The starting design was a 126-residue nanobody (VHH) that sat across the helices and a strand of an addiction module antitoxin from Bacillota, possibly one domain of that protein. All structures and outcomes here were computed predictions, not experimental measurements.

Target: MKMKYRIEYEKSCVKYLKKLDKNTQIRIINAINQLPFGDIKRLQGSTEDYRLRVGQYRVIFSRYEEELLVKIIQISPRGQIYK

Starting design: QVQLQESGGGLVQAGGSLRLSCAASGRTSSIFLTGWYRQAPGKEREFVATILYWGLELYADSVKGRFTISRDNAKNTVYLQMNSLKPEDTAVYYCAAKLPSTYVTIGVDPDDWDYWGQGTQVTVSS

Modelled complex:
Amino acid sequence: MKMKYRIEYEKSCVKYLKKLDKNTQIRIINAINQLPFGDIKRLQGSTEDYRLRVGQYRVIFSRYEEELLVKIIQISPRGQIYK
Amino acid sequence: QVQLQESGGGLVQAGGSLRLSCAASGRTSSIFLTGWYRQAPGKEREFVATILYWGLELYADSVKGRFTISRDNAKNTVYLQMNSLKPEDTAVYYCAAKLPSTYVTIGVDPDDWDYWGQGTQVTVSS
């Protein structure tokens, strides 16, 4: 059984990725390309939003099962981002 | 509105090297990603390498350390330098391009690419 999701990035996520060192960019992109595999959790209070953990980073994504679509919404360091 | 043409394929001995070229013409300034795929007889088309708009390079595990993708923006050409070739590298090599849309895709799924070249045969003999 092989499920393949189309993966789309918010432009702000691409902009953030470009700021990171190349090895970190590659690690995050590769982890995203392996979805739905990985260290994921559904966000509380959401029907389609999830978090993928990649080392020191979290990736927030929306998952749309009917369309086999994942939208990458936010990439940020793990821990408190409120600041 | 983009045409891709591969060149540089051929027959080479195991351990040898080849450089493939992918020349783009048409509305090339709108290309977001350029990549290389390959397909051996009886197998699915598989990802080899891609270079993103800002220069980041991604490789399949099977070619890391042996293949290098690079880009010459002045010539609208992307290259795949293939070193330490093995018989398992025998395949038709395809160049592909992805255009930007309302959203950004960085996936390596062959179904996500907008334009494909005709392919160039690489044969690695033992």

Numbering runs sequentially along each chain, not by an antibody scheme. From the binder's CDR2, W54, L56 and L58 lay against the helical surface. In CDR3, V104 paired its backbone with target Y9, flanked by binder Y103 on target E8 and binder I106 on target Y9 and I29. This was the first working design, meaning the best so far, on which each new design was built.

## Design 1: position 56

The first substitution was L to D at position 56, where leucine had rested against target K22, Q25 and I26. The resulting complex was predicted to bind far less tightly than the working design's, and the substitution was dropped. No reliable pose emerged. Despite the nearby lysine, this spot probably needed nonpolar contact, which a short, charged aspartate supplies poorly.

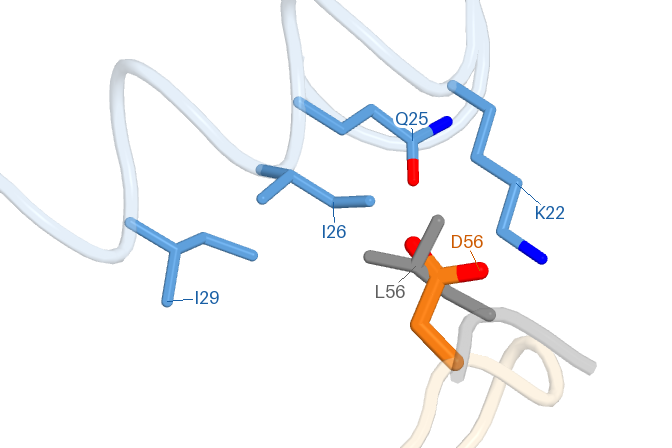
L to D at position 56, with the old side chain gray, the new one orange, and target K22, Q25, I26 and I29 blue. Throughout, dashed lines are the polar contacts of just the one model drawn; a bond that most other predictions lack is treated as absent in the text.

## Design 2: positions 58 and 107

L to K at position 58 came with G to A at position 107. The leucine had contacted target I26, while the glycine grazed target N33. Against the working design, this variant lost heavily on predicted affinity and could not be placed confidently. A charge beside the target's isoleucine was a plausible cause, though the alanine may have contributed.

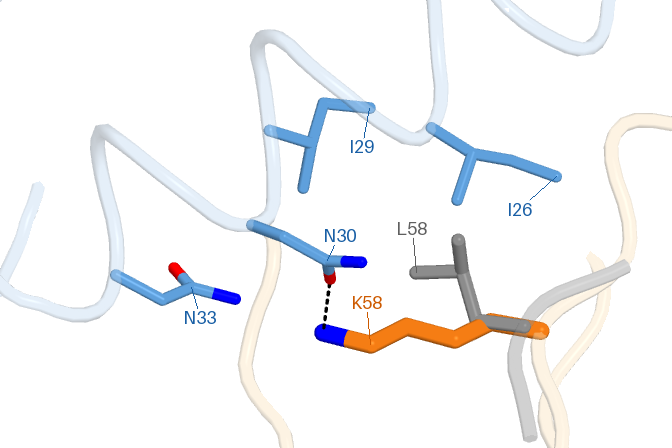
L to K at position 58, beside target I26, I29, N30 and N33.

## Design 3: positions 54 and 107

Next were W to P at position 54 and G to N at position 107, near target N33. The tryptophan had covered target V14 and K18 and hydrogen-bonded to Q25. With these substitutions, the complex was expected to form much less readily, and its geometry was uncertain. Proline offers neither a broad aromatic face nor a hydrogen-bond donor, which may explain part of the loss.

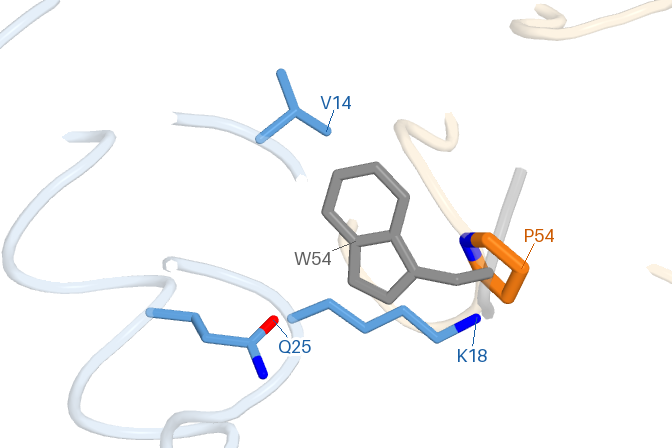
W to P at position 54, with target V14, K18 and Q25.

## Design 4: positions 54 and 58

W to F at position 54 and L to V at position 58 shrank the side chains lying on target V14 and K18 and on target I26, respectively. The modelled complex bound far more weakly than the working design's, with no dependable pose. Staying hydrophobic was apparently not enough: reach, the tryptophan's hydrogen bond or both may have mattered.

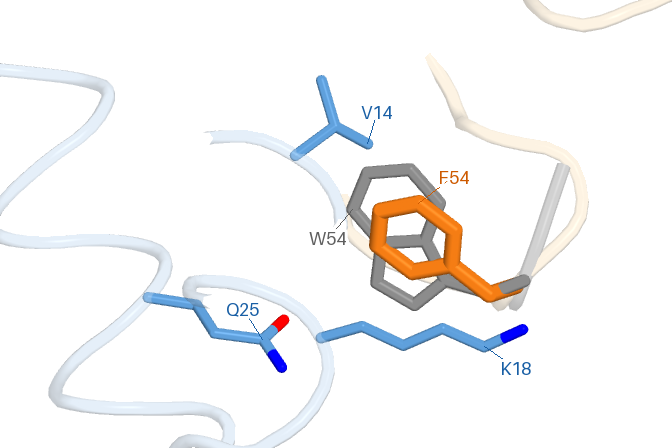
W to F at position 54, facing target V14, K18 and Q25.

## Design 5: positions 54 and 103

W to Q at position 54 replaced the ring bonded to target Q25, and Y to H at position 103 changed the one resting on target E8. The variant fell far behind the working design on computed affinity, and its placement was unresolved. Glutamine can donate a hydrogen bond but probably could not replace the indole's surface; the histidine's share was unknown.

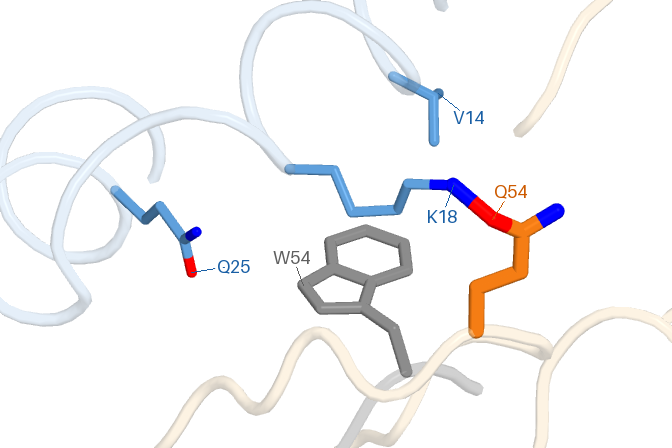
W to Q at position 54, near target V14, K18 and Q25.

## Design 6: positions 54 and 103

W to F at position 54, over target V14 and K18, returned alongside Y to R at position 103, next to target E8. So altered, the binder was predicted to form its complex far less readily. Arginine might in principle pair with that glutamate, but there was no trustworthy pose to show it, and neither substitution could be blamed alone.

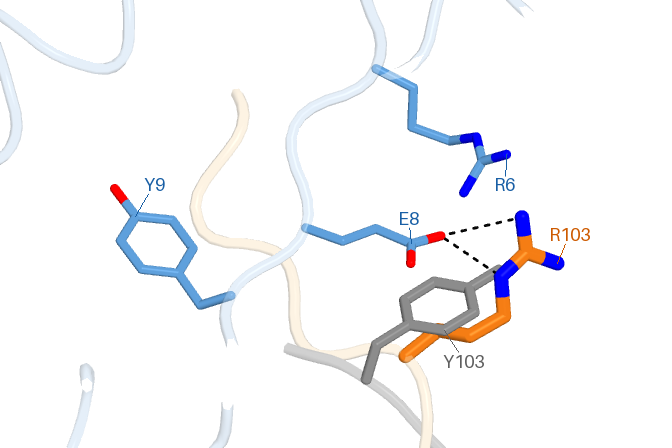
Y to R at position 103, with target R6, E8 and Y9.

## Design 7: positions 104 and 109

This design combined V to I at position 104 with D to N at position 109. Besides its backbone pairing, the valine had touched target Y9 and V14; the aspartate had leaned on target K4. The complex was predicted to bind more tightly, and this became the working design.

The isoleucine kept the valine's contacts and also reached target K11, while the asparagine stayed against target K4. The extra carbon may have improved packing, but removing a negative charge could also have helped.

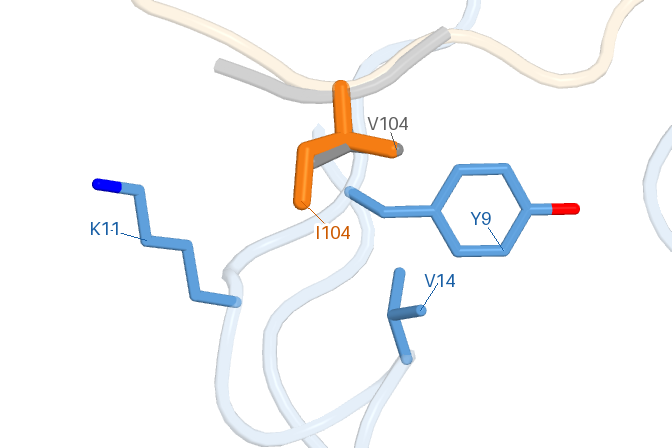
V to I at position 104, among target Y9, K11 and V14.

## Design 8: positions 52 and 54

L to M at position 52, which had only brushed target I29, accompanied W to Q at position 54, which had engaged target V14, K18 and Q25. Against the new working design, the variant lost by a wide margin on predicted affinity. It had no convincing pose, and the missing tryptophan was again the likeliest cause.

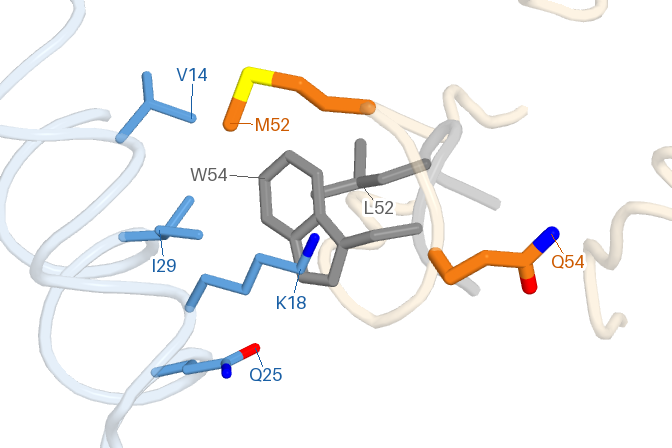
W to Q at position 54 and L to M at position 52, with target V14, K18, Q25 and I29.

## Design 9: positions 57 and 103

E to D at position 57 was paired with Y to W at position 103. The glutamate had skimmed target I26, and the tyrosine had lain on target E8. With both substitutions, the complex was expected to form less readily, so neither was kept.

Yet the aspartate made a salt bridge with target K22, and the tryptophan spread over target E8, Y9, E10 and K71. These added contacts did not explain the loss, although shielding charged groups from water can be costly.

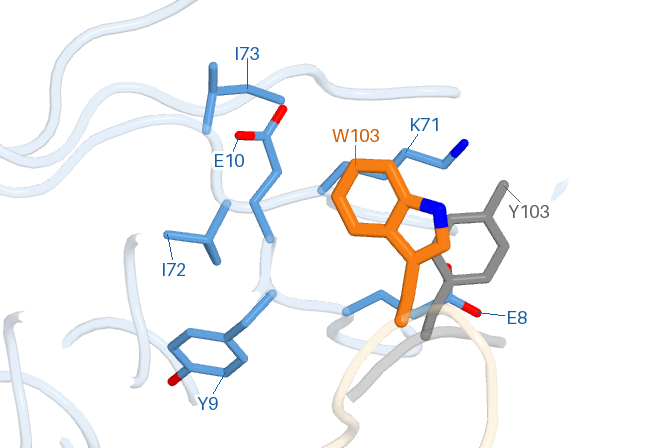
Y to W at position 103, with target residues including E8, Y9, E10 and K71.

## Design 10: positions 104 and 107

I to V at position 104 shortened the side chain touching target Y9, K11 and V14, while G to T at position 107 added one near target N33. The modelled complex bound about as tightly as that of the working design, which stayed in place.

The valine kept the backbone bond to target Y9 but packed only against V14, and the threonine hardly engaged target N33. This hinted that binder N109 had mattered in design 7, unless the threonine was compensating here.

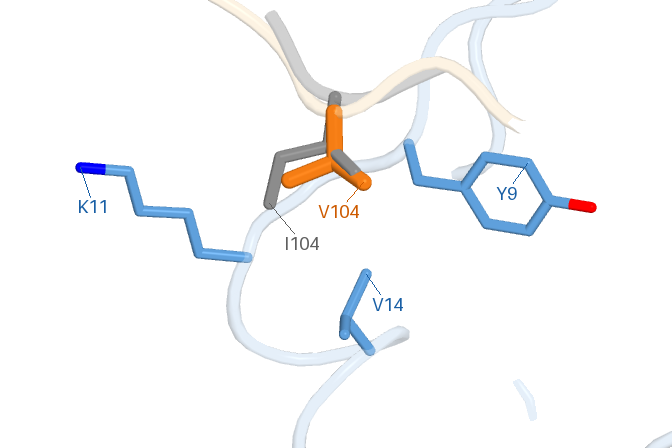
I to V at position 104, beside target Y9, K11 and V14.

## Design 11: positions 103 and 109

Y to W at position 103 and N to S at position 109 replaced the residues lying on target E8 and K4, respectively. Compared with the working design, the variant lost on computed affinity.

The tryptophan again covered target E8, Y9, E10 and K71, while the serine only grazed target K4, Y5 and R6. A second loss suggested that the larger ring suited this charged patch poorly, though it was never tested alone.

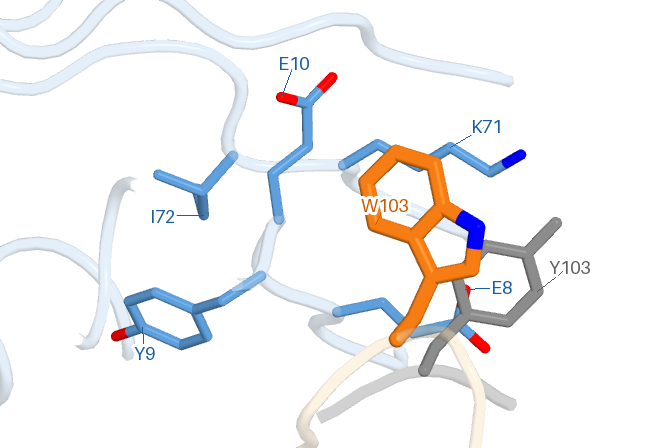
Y to W at position 103, near target E8, Y9, E10, K71 and I72.

## Design 12: positions 54 and 109

W to L at position 54 exchanged the ring on target V14 and K18, and N to E at position 109 changed the amide against target K4. Given this pair, the complex was predicted to form far less readily, without a credible pose. Leucine probably could not stand in for the indole, and the restored negative charge may have added to the cost.

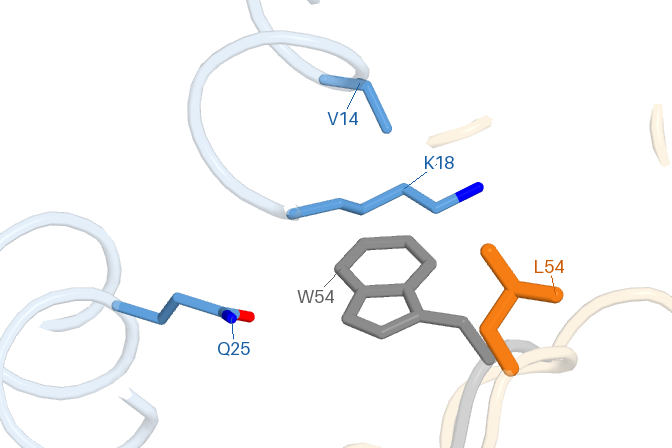
W to L at position 54, with the variant laid onto the earlier design's pose beside target V14, K18 and Q25.

## Design 13: position 100

P to K at position 100 changed a CDR3 residue with no consistent target contact. The complex was predicted to bind more tightly than the working design's, and the lysine was carried forward.

It made no lasting contact either, but binder D112 gained a salt bridge with target R6. The benefit was probably indirect, perhaps because removing proline's backbone constraint let the loop settle differently.

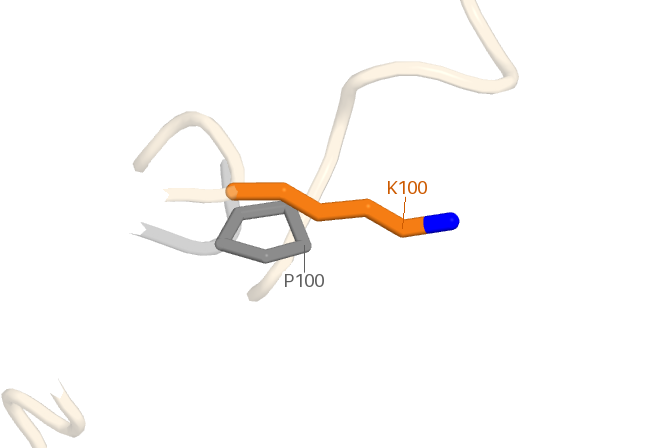
P to K at position 100, with no target residue near enough to draw.

## Design 14: position 105

T to W at position 105 enlarged a residue that had lightly touched target R6, I7 and E8. Against the working design, the variant roughly tied on predicted affinity and was not kept.

The tryptophan merely brushed target I7. Binder V108 lost its contact with target N33, and binder D112 its salt bridge with target R6, suggesting that neither interaction was essential.

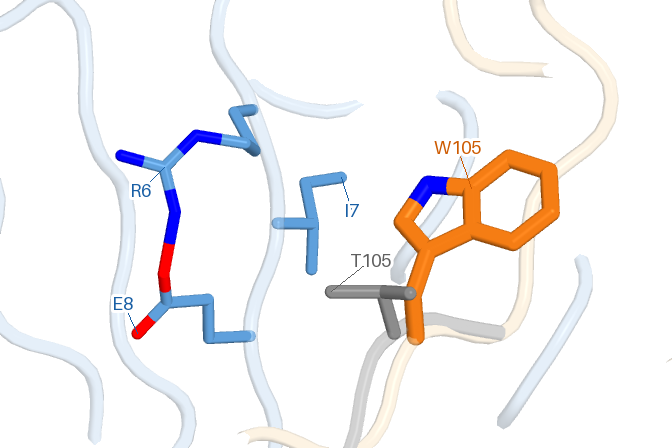
T to W at position 105, alongside target R6, I7 and E8.

## Design 15: positions 54 and 104

W to M at position 54 and I to W at position 104 changed two residues touching target V14, the latter also paired with target Y9. After these substitutions, the complex was expected to form much less readily, and no pose was reliable. Methionine may have covered too little of the helix, while the new tryptophan may have crowded the backbone pairing.

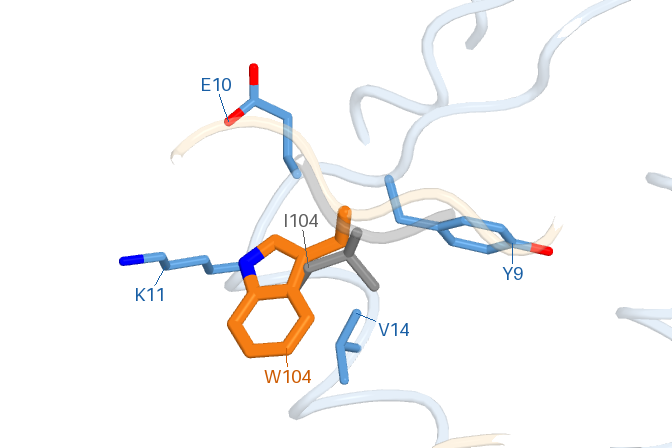
I to W at position 104, with target Y9, E10, K11 and V14.

## Design 16: positions 105 and 112

T to S at position 105 trimmed a residue skimming the target strand, and D to T at position 112 removed the charge paired with target R6. The computed complex bound about as tightly as before, leaving the working design unchanged.

The serine grazed target I7, and the new threonine rested against target R6. The salt bridge again looked dispensable.

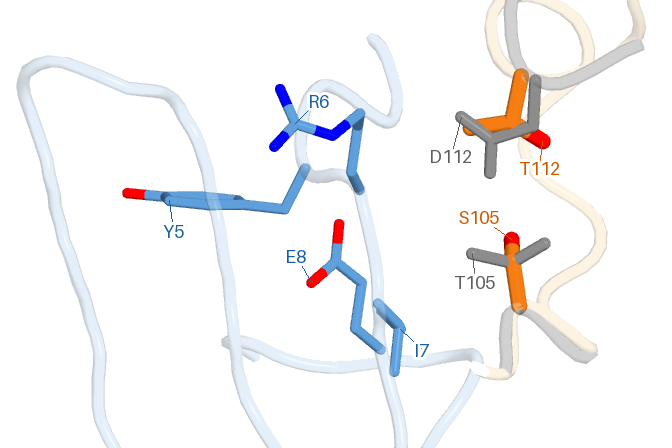
D to T at position 112 and T to S at position 105, with target Y5, R6, I7 and E8.

## Design 17: positions 33 and 108

L to A at position 33, a CDR1 site without steady target contact, came with V to P at position 108, which had touched target N33. Against the working design, this variant won on predicted affinity, and both substitutions were kept.

The proline stayed on target N33, and the alanine made no stable contact. Binder Y53 gained a hydrogen bond to target K18, binder T105 gained one to the backbone of target I7, and binder Y103 reached target R6, which lost its salt bridge. Proline may have steadied CDR3, or alanine may have let the loops shift; their effects were not separated.

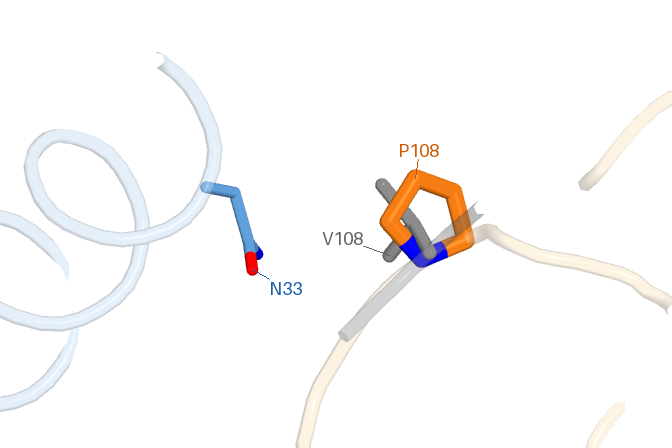
V to P at position 108, against target N33.

## What the predictions favored

Design 17 was the best overall, with predicted binding far better than the start's. It carried L to A at position 33, P to K at position 100, V to I at position 104, V to P at position 108 and D to N at position 109.

Final design: QVQLQESGGGLVQAGGSLRLSCAASGRTSSIFATGWYRQAPGKEREFVATILYWGLELYADSVKGRFTISRDNAKNTVYLQMNSLKPEDTAVYYCAAKLKSTYITIGPNPDDWDYWGQGTQVTVSS

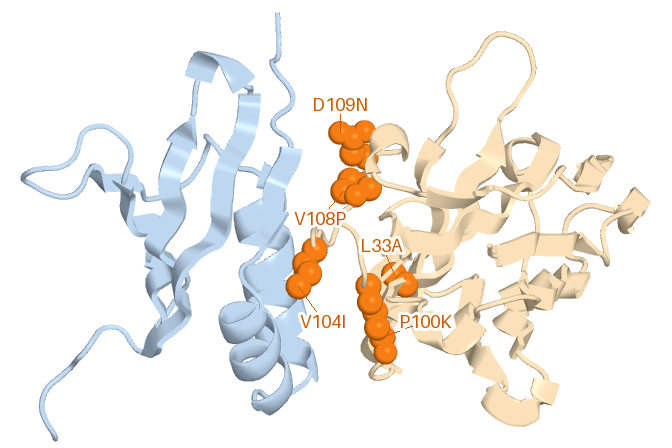
The whole final complex, with the target pale blue, the binder pale orange, and side chains differing from the start as orange spheres.

On the target's helices, the predictions favored a substantial nonpolar CDR2 surface: W54, with its ring and hydrogen-bond donor, plus L56 and L58. Every design lacking that tryptophan fared far worse, though each also carried another substitution.

Along the target's strand, they favored backbone pairing through isoleucine or valine at binder position 104, with tyrosine at 103. Binder I106, never varied, packed against target Y9 and I29 and ended with a backbone hydrogen bond to target N33. Loop shape seemed to matter too: lysine at 100 helped by itself, whereas proline at 108, alanine at 33 and asparagine at 109 were supported only within pairs. Binder positions 105 and 112 tolerated the changes tried.

For the binder, the predictions argued against replacing W54, putting aspartate at 56 and, less certainly, lysine at 58 or tryptophan at 103 or 104. Extra contacts and salt bridges alone were a poor guide to predicted affinity.